The binder, an antibody Fv, covers a patch of the bacterial copper chaperone CopZ where a helix runs into a loop and on into a β-sheet bearing both lysines and hydrophobic side chains.

Target sequence: MEKVKLNVKGMSCQHCVKAVESALEAIDGVSSVKVKLSSGTAVVLYDGAKTNVGALKAAINAQGYQAE

Starting heavy and light chains: VH: EVKLQESGPSLVKPSQTLSLTCSVTGDPNGFFRRSWIRQFPGNRLEYMGFVNVNGSTHYNPSLKSRISITRDTSKNQYYLDLNSVTTEDTAVYYCANHNTAYWGQGTTVTVSS VL: DIELTQSPATLSVTPGNSVSISCRASQSVPAIDDYDLLFWYQQKSHESPRLLIKYTDELDSGIPSRFSGSGSGTDFTLSINSVETEDLAVYFCQQKNGFIRTFGGGTKLEIK

The two are predicted to dock like this:
């Protein structure tokens, strides 16, 4: 299991948090996600054999938010 | 408002397959992962597993040889199949969203001859 | 596999008084960024479970502030300050480990 903390710009409400969490949790290999609205971050635990940080960022971007 | 509704037979015979449907309305964009949970007589809850939007699944190891969870995104429906049931599978069956924050009303399934 | 043991099995309380419900894990509950993946649910008679507390101590939207959670590692507590008659329910803790969740056995809160 690997861990990454991503900065996510553009989240303004709990609906945004739900969207980001749901998009990340849909990726095969993602074990756990914690999104913090106050700091604009997403912490992701994942299996590096099944997915990678680029795929995690792409999923956030597909929801309309910018991941760094 | 998001609503999850379970449907299917209320009575299933031993050795048959229990098949249930979860229909989701109200917020399809917020529910990409769908879970099934059951509650036995006496209140004990068991998390059964889930299906992702891409169709991949994760099952409780206690059920792995018997359980199948599938989805049809065009219908906003999610399905549970539990094979080779016994009377010990008698329970209330719930579907729920990805973080178990929203639950359906549940459907009672009795396994009896 | 993490077992959750709740105590007590049943509580009786007079409205206006406070109660605490214990949830003990057989090993440390997993954490993400120092937030333990421990949740609390309320189930009223003939209803489905309702999420109360996320990540040990974070109230879900719309939950009255008389509910609170605390704890870490293996020992967690749900507290209800100034219990109301509508709080009659069974309360469950739940933990998430990897892809699978497990529940405590439940605590029935009775109102005198």
């Amino acid at each position: 299991m690997e861990k990454v903390k991503l900065n996510v710009k553009g989240m303004s409400c709990q609906h945004c948090v739900k969207a980001v969490e749901s998009a990340l949790e849909a990726i095969d290999g993602v074990s756990s996600v914690k999104v913090k609205l106050s700091s604009g971050t997403a912490v992701v635990l994942y299996d590096g054999a099944k997915t990678n940080v680029g795929a995690l960022k792409a999923a956030i971007n597909a929801q309309g938010y910018q991941a760094e | 408002e998001v609503k999850l509704q379970e449907s299917g037979p209320s009575l299933v015979k031993p050795s048959q397959t229990l098949s249930l449907t979860c229909s989701v309305t109200g917020d399809p964009n917020g529910f990409f992962r769908r879970s099934w949970i059951r509650q036995f007589p006496g209140n004990r809850l068991e998390y059964m597993g889930f299906v992702n939007v891409n169709g991949s699944t994760h099952y409780n190891p206690s059920l792995k040889s018997r359980i199948s969870i599938t989805r049809d995104t065009s219908k906003n429906q999610y399905y549970l199949d539990l094979n080779s049931v016994t009377t010990e599978d008698t329970a209330v069956y719930y579907c729920a969203n990805h973080n178990t924050a929203y639950w359906g009303q549940g459907t009672t399934v009795t396994v009896s001859s | 596999d993490i077992e959750l043991t709740q105590s007590p099995a049943t509580l009786s309380v007079t409205p206006g008084n406070s109660v605490s419900i214990s949830c003990r894990a057989s090993q440390s509950v997993p954490a993400i960024d120092d937030y333990d993946l421990l949740f609390w649910y309320q189930q009223k008679s003939h209803e489905s479970p309702r999420l109360l507390i996320k990540y040990t101590d974070e109230l879900d939207s719309g939950i009255p502030s008389r509910f609170s959670g605390s704890g870490s590692g293996t020992d967690f507590t749900l507290s209800i300050n100034s219990v109301e008659t509508e709080d009659l329910a069974v309360y469950f803790c739940q933990q998430k480990n990897g892809f699978i969740r497990t529940f405590g056995g439940g605590t029935k809160l009775e109102i005198k």

Structures and outcomes alike are computed rather than measured, with each effect drawn from comparing how predicted interfaces rate. Binder residues are marked heavy or light and numbered sequentially along each chain. Every round makes one or more swaps in the incumbent, the best design so far.

What comes of alanine in place of light Phe99?

Prediction: The design ranks lower, and phenylalanine stays. In CDR-L3, its ring lies against target Gly29, Val30 and Ser31, where loop becomes strand. With alanine the binder cannot be placed reliably, which suggests that a methyl group is too small to cover this stretch.

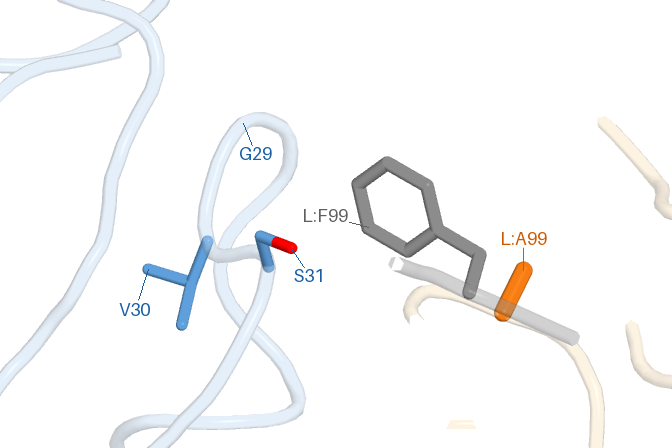
Alanine (orange) in place of light Phe99 (gray), with target Gly29, Val30 and Ser31 in blue. The close-ups each come from a single predicted structure, whose polar contacts are dashed; the text counts only contacts that most of the models share.

How does arginine fare in place of heavy His58?

Prediction: It ranks about level and is not kept. The CDR-H2 histidine only grazes target Asp28, while arginine brings its positive charge near target Lys50. Elsewhere, heavy Phe31 gains packing and light Tyr55 a hydrogen bond, but light Lys96 loses its bond to target Ser32. These changes may offset one another.

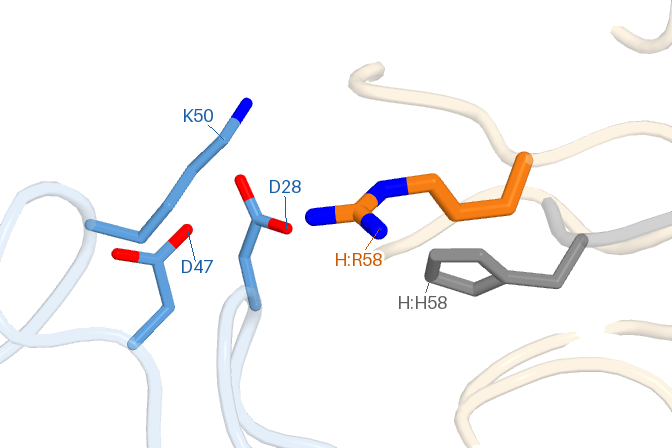
Arginine in place of heavy His58, with target Asp28, Asp47 and Lys50.

What about glutamine in place of heavy Phe32?

Prediction: This ranks higher and becomes the incumbent. The CDR-H1 phenylalanine hardly reaches target Ser22, whereas glutamine rests on target Ala26. A slimmer, flexible side chain probably fits this part of the helix more easily than a rigid ring.

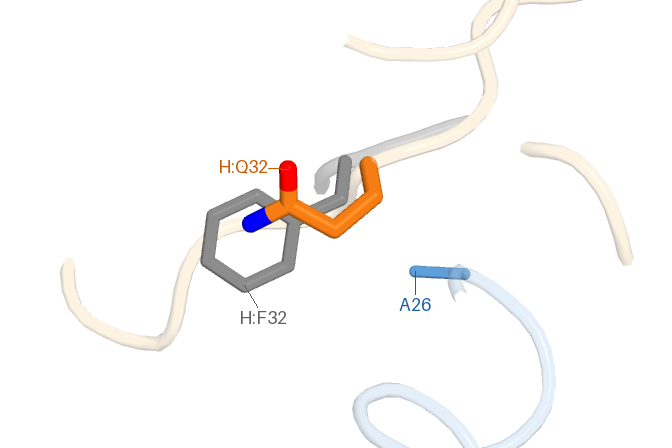
Glutamine in place of heavy Phe32 beside target Ala26, with the old binder laid onto the new pose.

Does tyrosine in place of light Glu58 make a difference?

Prediction: The ranking is essentially unchanged, so glutamate remains. Its salt bridge from CDR-L2 to target Lys34 disappears in the variant, and tyrosine finds no lasting partner. Light Phe99 also leaves target Met1, but light Asp33 picks up a salt bridge to target Lys36, which may compensate.

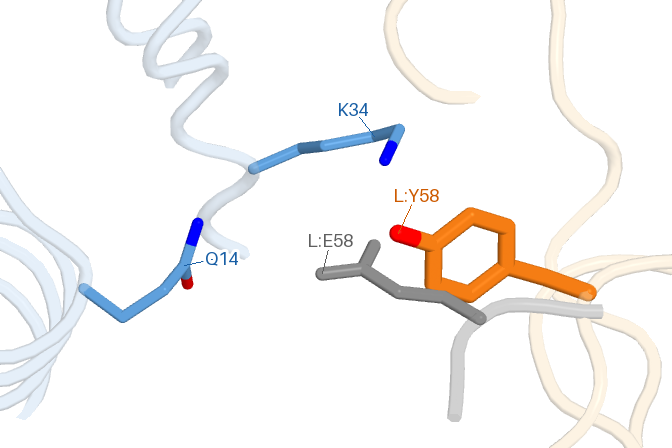
Tyrosine in place of light Glu58, with target Gln14 and Lys34.

What happens with isoleucine in place of heavy Asn52?

Prediction: The swap ranks better and is carried forward. Asparagine, in CDR-H2, touches and hydrogen-bonds to target Asp28. Isoleucine gives up the bond but lies against both target Ala26 and Asp28. Heavy Gln32 also settles onto target Ser22 and Glu25, and heavy Ser56 onto target Asp28. Broader packing where helix meets loop seems to outweigh the lost bond.

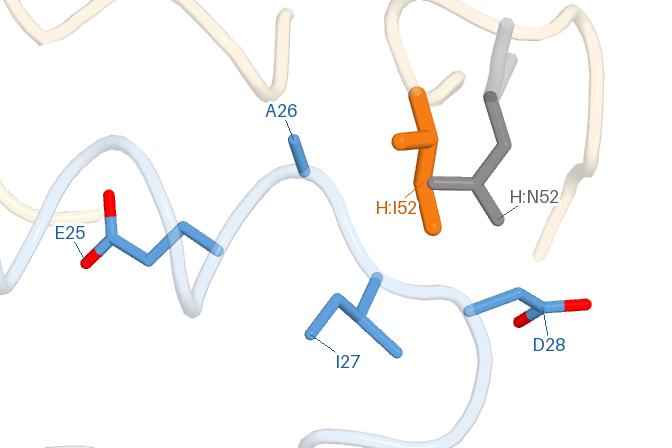
Isoleucine in place of heavy Asn52, with target Glu25 through Asp28.

What follows from tyrosine in place of heavy Gly30, lysine in place of light Asp33 and glutamine in place of light Gly98?

Prediction: Together they rank far lower, and none is kept. Tyrosine gains contact with target Lys18 and a backbone hydrogen bond to target Ser22. Lysine, however, loses the aspartate's salt bridge to target Lys5 and its contact with target Val43, while glutamine loses the glycine's backbone bond to target Ser31. Light Ile32 also comes away from target Ser32, Val33 and Lys34. Reversing a charge beside the target's lysines is a plausible cause, though the round isolates no swap.

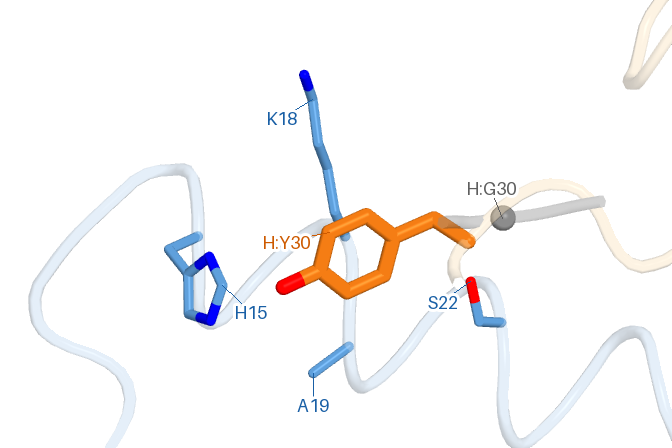
Tyrosine in place of heavy Gly30, with target His15, Lys18, Ala19 and Ser22.

How do glycine in place of heavy His98 and leucine in place of light Tyr55 fare together?

Prediction: The pair ranks far higher, giving a new incumbent. Heavy position 98, in CDR-H3, has no stable target contact before or after. Leucine, in CDR-L2, keeps the tyrosine's contact with target Lys34 but not its hydrogen bond to the backbone of target Val33. Meanwhile heavy His58 meets target Lys50, light Tyr35 meets target Lys36, and light Lys96 bonds to target Ser32. Less bulk may let both chains seat better, but neither swap can be credited alone.

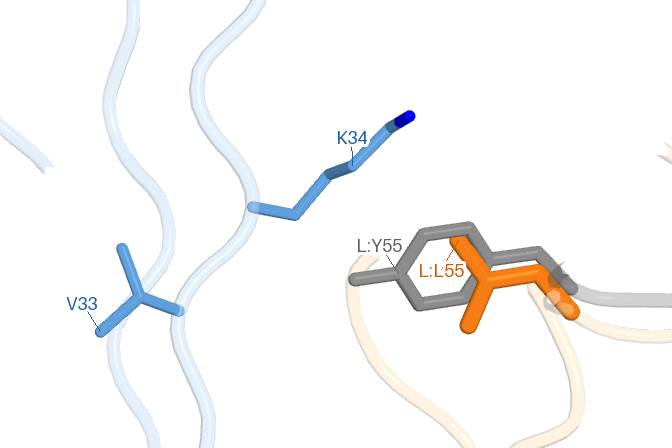
Leucine in place of light Tyr55, with target Val33 and Lys34.

What does aspartate do in place of light Tyr35?

Prediction: It ranks worse, and the incumbent stands. The CDR-L1 tyrosine spans target Lys34 and Lys36; aspartate touches only Lys34, forming a salt bridge. The heavy chain gains some hydrogen bonds but loses its bond to target Ile27 and packing against target Ser22 and Lys50. A ring along the lysines' hydrocarbon stems appears to be worth more here than a charge pair.

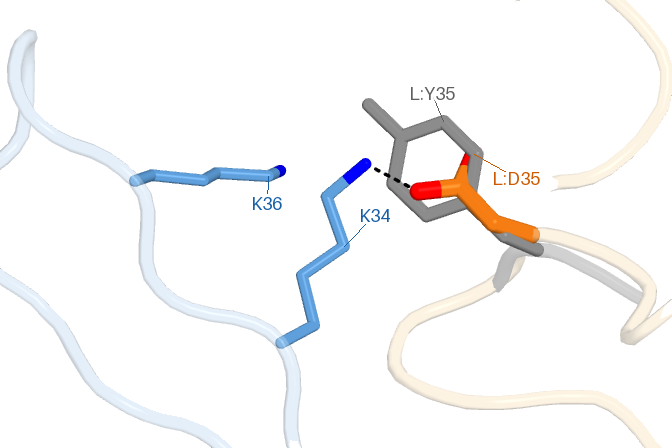
Aspartate in place of light Tyr35, with target Lys34 and Lys36.

What about valine in place of light Ile32, with isoleucine in place of both light Leu55 and light Phe99?

Prediction: This combination ranks far worse and is dropped. In the incumbent, light Ile32 reaches from CDR-L1 across target Ser32, Val33, Lys34, Val43 and Leu45. Light Leu55 touches target Lys34, and light Phe99 covers target Met1, Gly29, Ser31 and Asp47. The variant has no trustworthy placement. Since all the new residues are hydrophobic, size or shape probably matters in at least one of these spots.

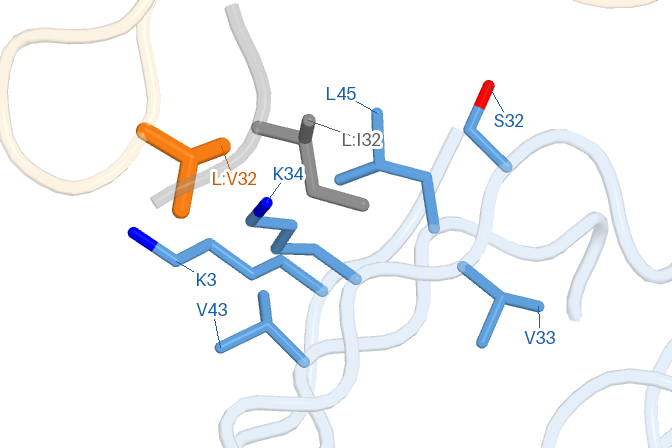
Valine in place of light Ile32, with the variant laid onto the earlier design's pose near target Ser32, Val33, Lys34, Val43 and Leu45.

Does serine in place of heavy Asn99 change anything?

Prediction: The design ranks much the same, so the incumbent keeps asparagine. Neither side chain holds a steady contact with the target from this CDR-H3 position, which fits the lack of effect.

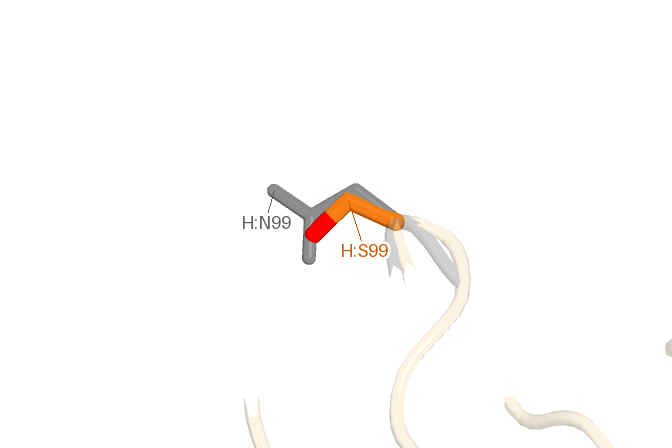
Serine in place of heavy Asn99, with no target residue close enough to draw.

What comes of histidine in place of heavy Arg33, glutamine in place of light Ile32 and leucine in place of light Lys96?

Prediction: The variant ranks far lower and is set aside. Heavy Arg33, in CDR-H1, hydrogen-bonds to the backbone of target Glu25, Ile27 and Val30. Light Ile32 covers the sheet, and light Lys96 bonds from CDR-L3 to target Ser32 and the backbone of target Ser31. After the swaps, the binder's position is uncertain. Histidine lacks arginine's reach, glutamine brings a polar group to a partly hydrophobic patch, and leucine's side chain cannot hydrogen-bond, so any of them could be responsible.

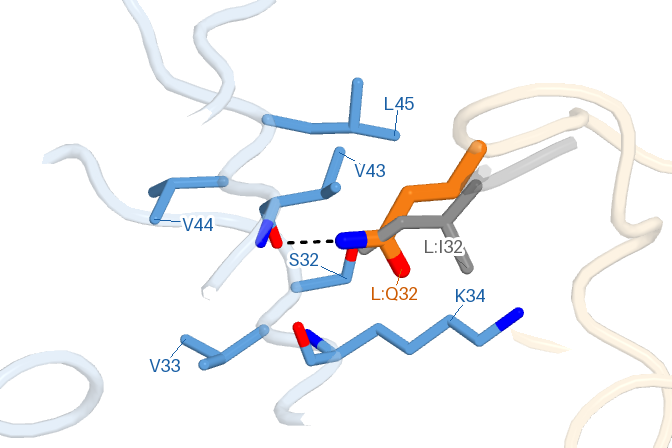
Glutamine in place of light Ile32, with target Ser32, Val33, Lys34, Val43 and Leu45.

And serine in place of heavy Asn99 along with tryptophan in place of heavy Arg34 and serine in place of light Asp57?

Prediction: The set ranks higher, and all three swaps join the incumbent. None of these positions steadily touches the target before or after, so the contacts do not explain the gain. Because heavy Ser99 is neutral alone, at least one of the other swaps is presumably involved.

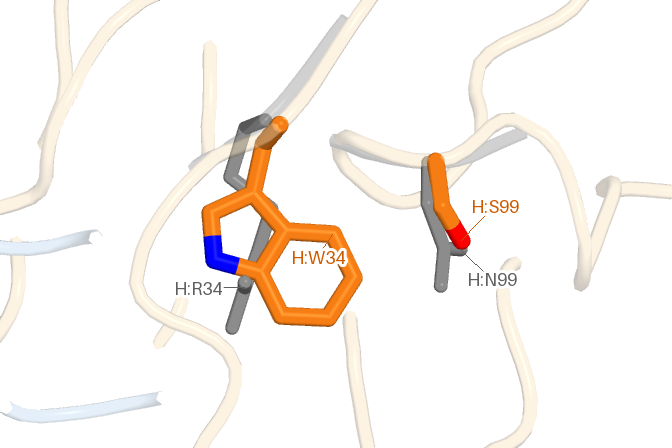
Tryptophan in place of heavy Arg34 and serine in place of heavy Asn99, with no target residue near enough to show.

How does isoleucine do in place of light Asp33?

Prediction: It ranks far worse, so aspartate stays. From CDR-L1, the aspartate forms a salt bridge with target Lys36 and rests on target Val43. Isoleucine still touches Val43 and adds target Lys34, but the salt bridge is gone, as is the hydrogen bond from heavy Ser56 to target Asp28. Among these lysines, a negative charge at this position seems to matter more than extra packing.

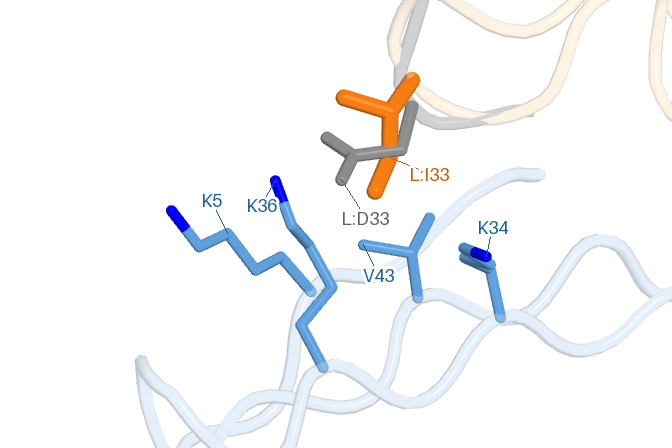
Isoleucine in place of light Asp33, with target Lys5, Lys34, Lys36 and Val43.

What happens with arginine in place of light Leu55?

Prediction: The two designs rank about even, and leucine is retained. Both side chains lie against target Lys34, although arginine puts a like charge beside it. Light Tyr35 loses touch with target Lys36, while heavy Asn29 gains a hydrogen bond to target Lys18. Arginine's long stem may preserve enough packing to make the charge tolerable.

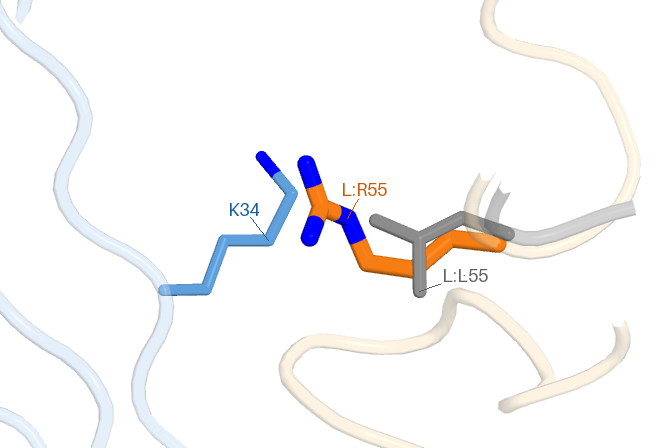
Arginine in place of light Leu55, with target Lys34.

What follows from tyrosine in place of heavy His58, glutamate in place of light Ile32 and aspartate in place of light Glu58?

Prediction: These swaps rank far lower together, leaving the incumbent unchanged. In the incumbent, heavy His58 bonds to target Asp28 and touches target Lys50, light Ile32 lies across the sheet, and light Glu58 only brushes target Lys34. No dependable arrangement emerges for the variant. A charge against hydrophobic target Val43 and Leu45 is a likely cost, but its effect cannot be separated from those of the other swaps.

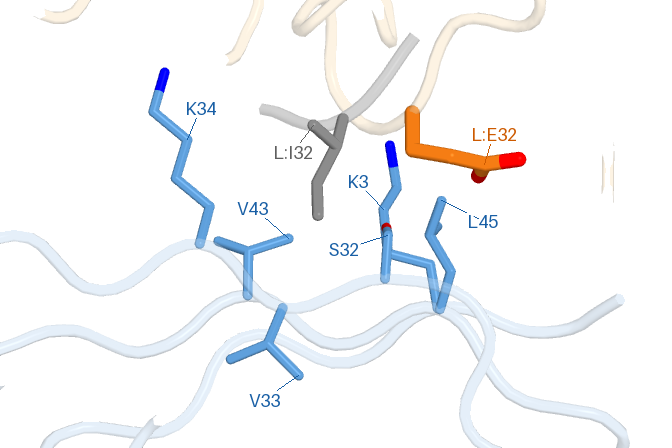
Glutamate in place of light Ile32, with target Ser32, Val33, Lys34, Val43 and Leu45.

The best design overall carries heavy Gln32, Trp34, Ile52, Gly98 and Ser99 with light Leu55 and Ser57. It ranks far higher than the start, and its interface is predicted with confidence.

Final heavy and light chains: VH: EVKLQESGPSLVKPSQTLSLTCSVTGDPNGFQRWSWIRQFPGNRLEYMGFVIVNGSTHYNPSLKSRISITRDTSKNQYYLDLNSVTTEDTAVYYCANGSTAYWGQGTTVTVSS VL: DIELTQSPATLSVTPGNSVSISCRASQSVPAIDDYDLLFWYQQKSHESPRLLIKLTSELDSGIPSRFSGSGSGTDFTLSINSVETEDLAVYFCQQKNGFIRTFGGGTKLEIK

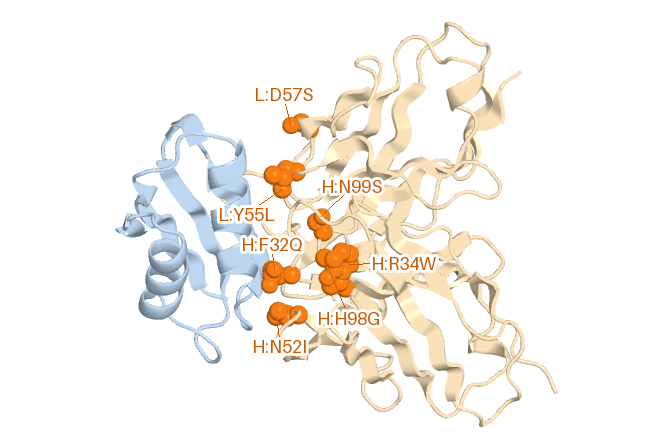
The whole final complex, with the target in pale blue, the binder in pale orange and side chains that differ from the start as orange spheres.

What does this target want from a binder?

Along the helix and loop, the predictions favor glutamine at heavy 32 and isoleucine at heavy 52, both against target Ala26. Beside them, heavy Arg33 bonds to the target's backbone, and heavy Ser56 and His58 offer polar partners to target Asp28. On and beside the sheet, they favor a negative charge at light 33, a tyrosine ring at light 35 across target Lys34 and Lys36, and a large ring at light 99. Hydrophobic light Ile32 and hydrogen-bonding light Lys96 and Gly98 also look worth keeping, although they, like heavy Arg33, change only in combinations. Heavy Gly98 and light Leu55 are favored as a pair.

The predictions argue against removing the charge at light 33, shrinking light Phe99 or trading light Tyr35 for an aspartate, and, less certainly, against smaller or polar side chains at light 32.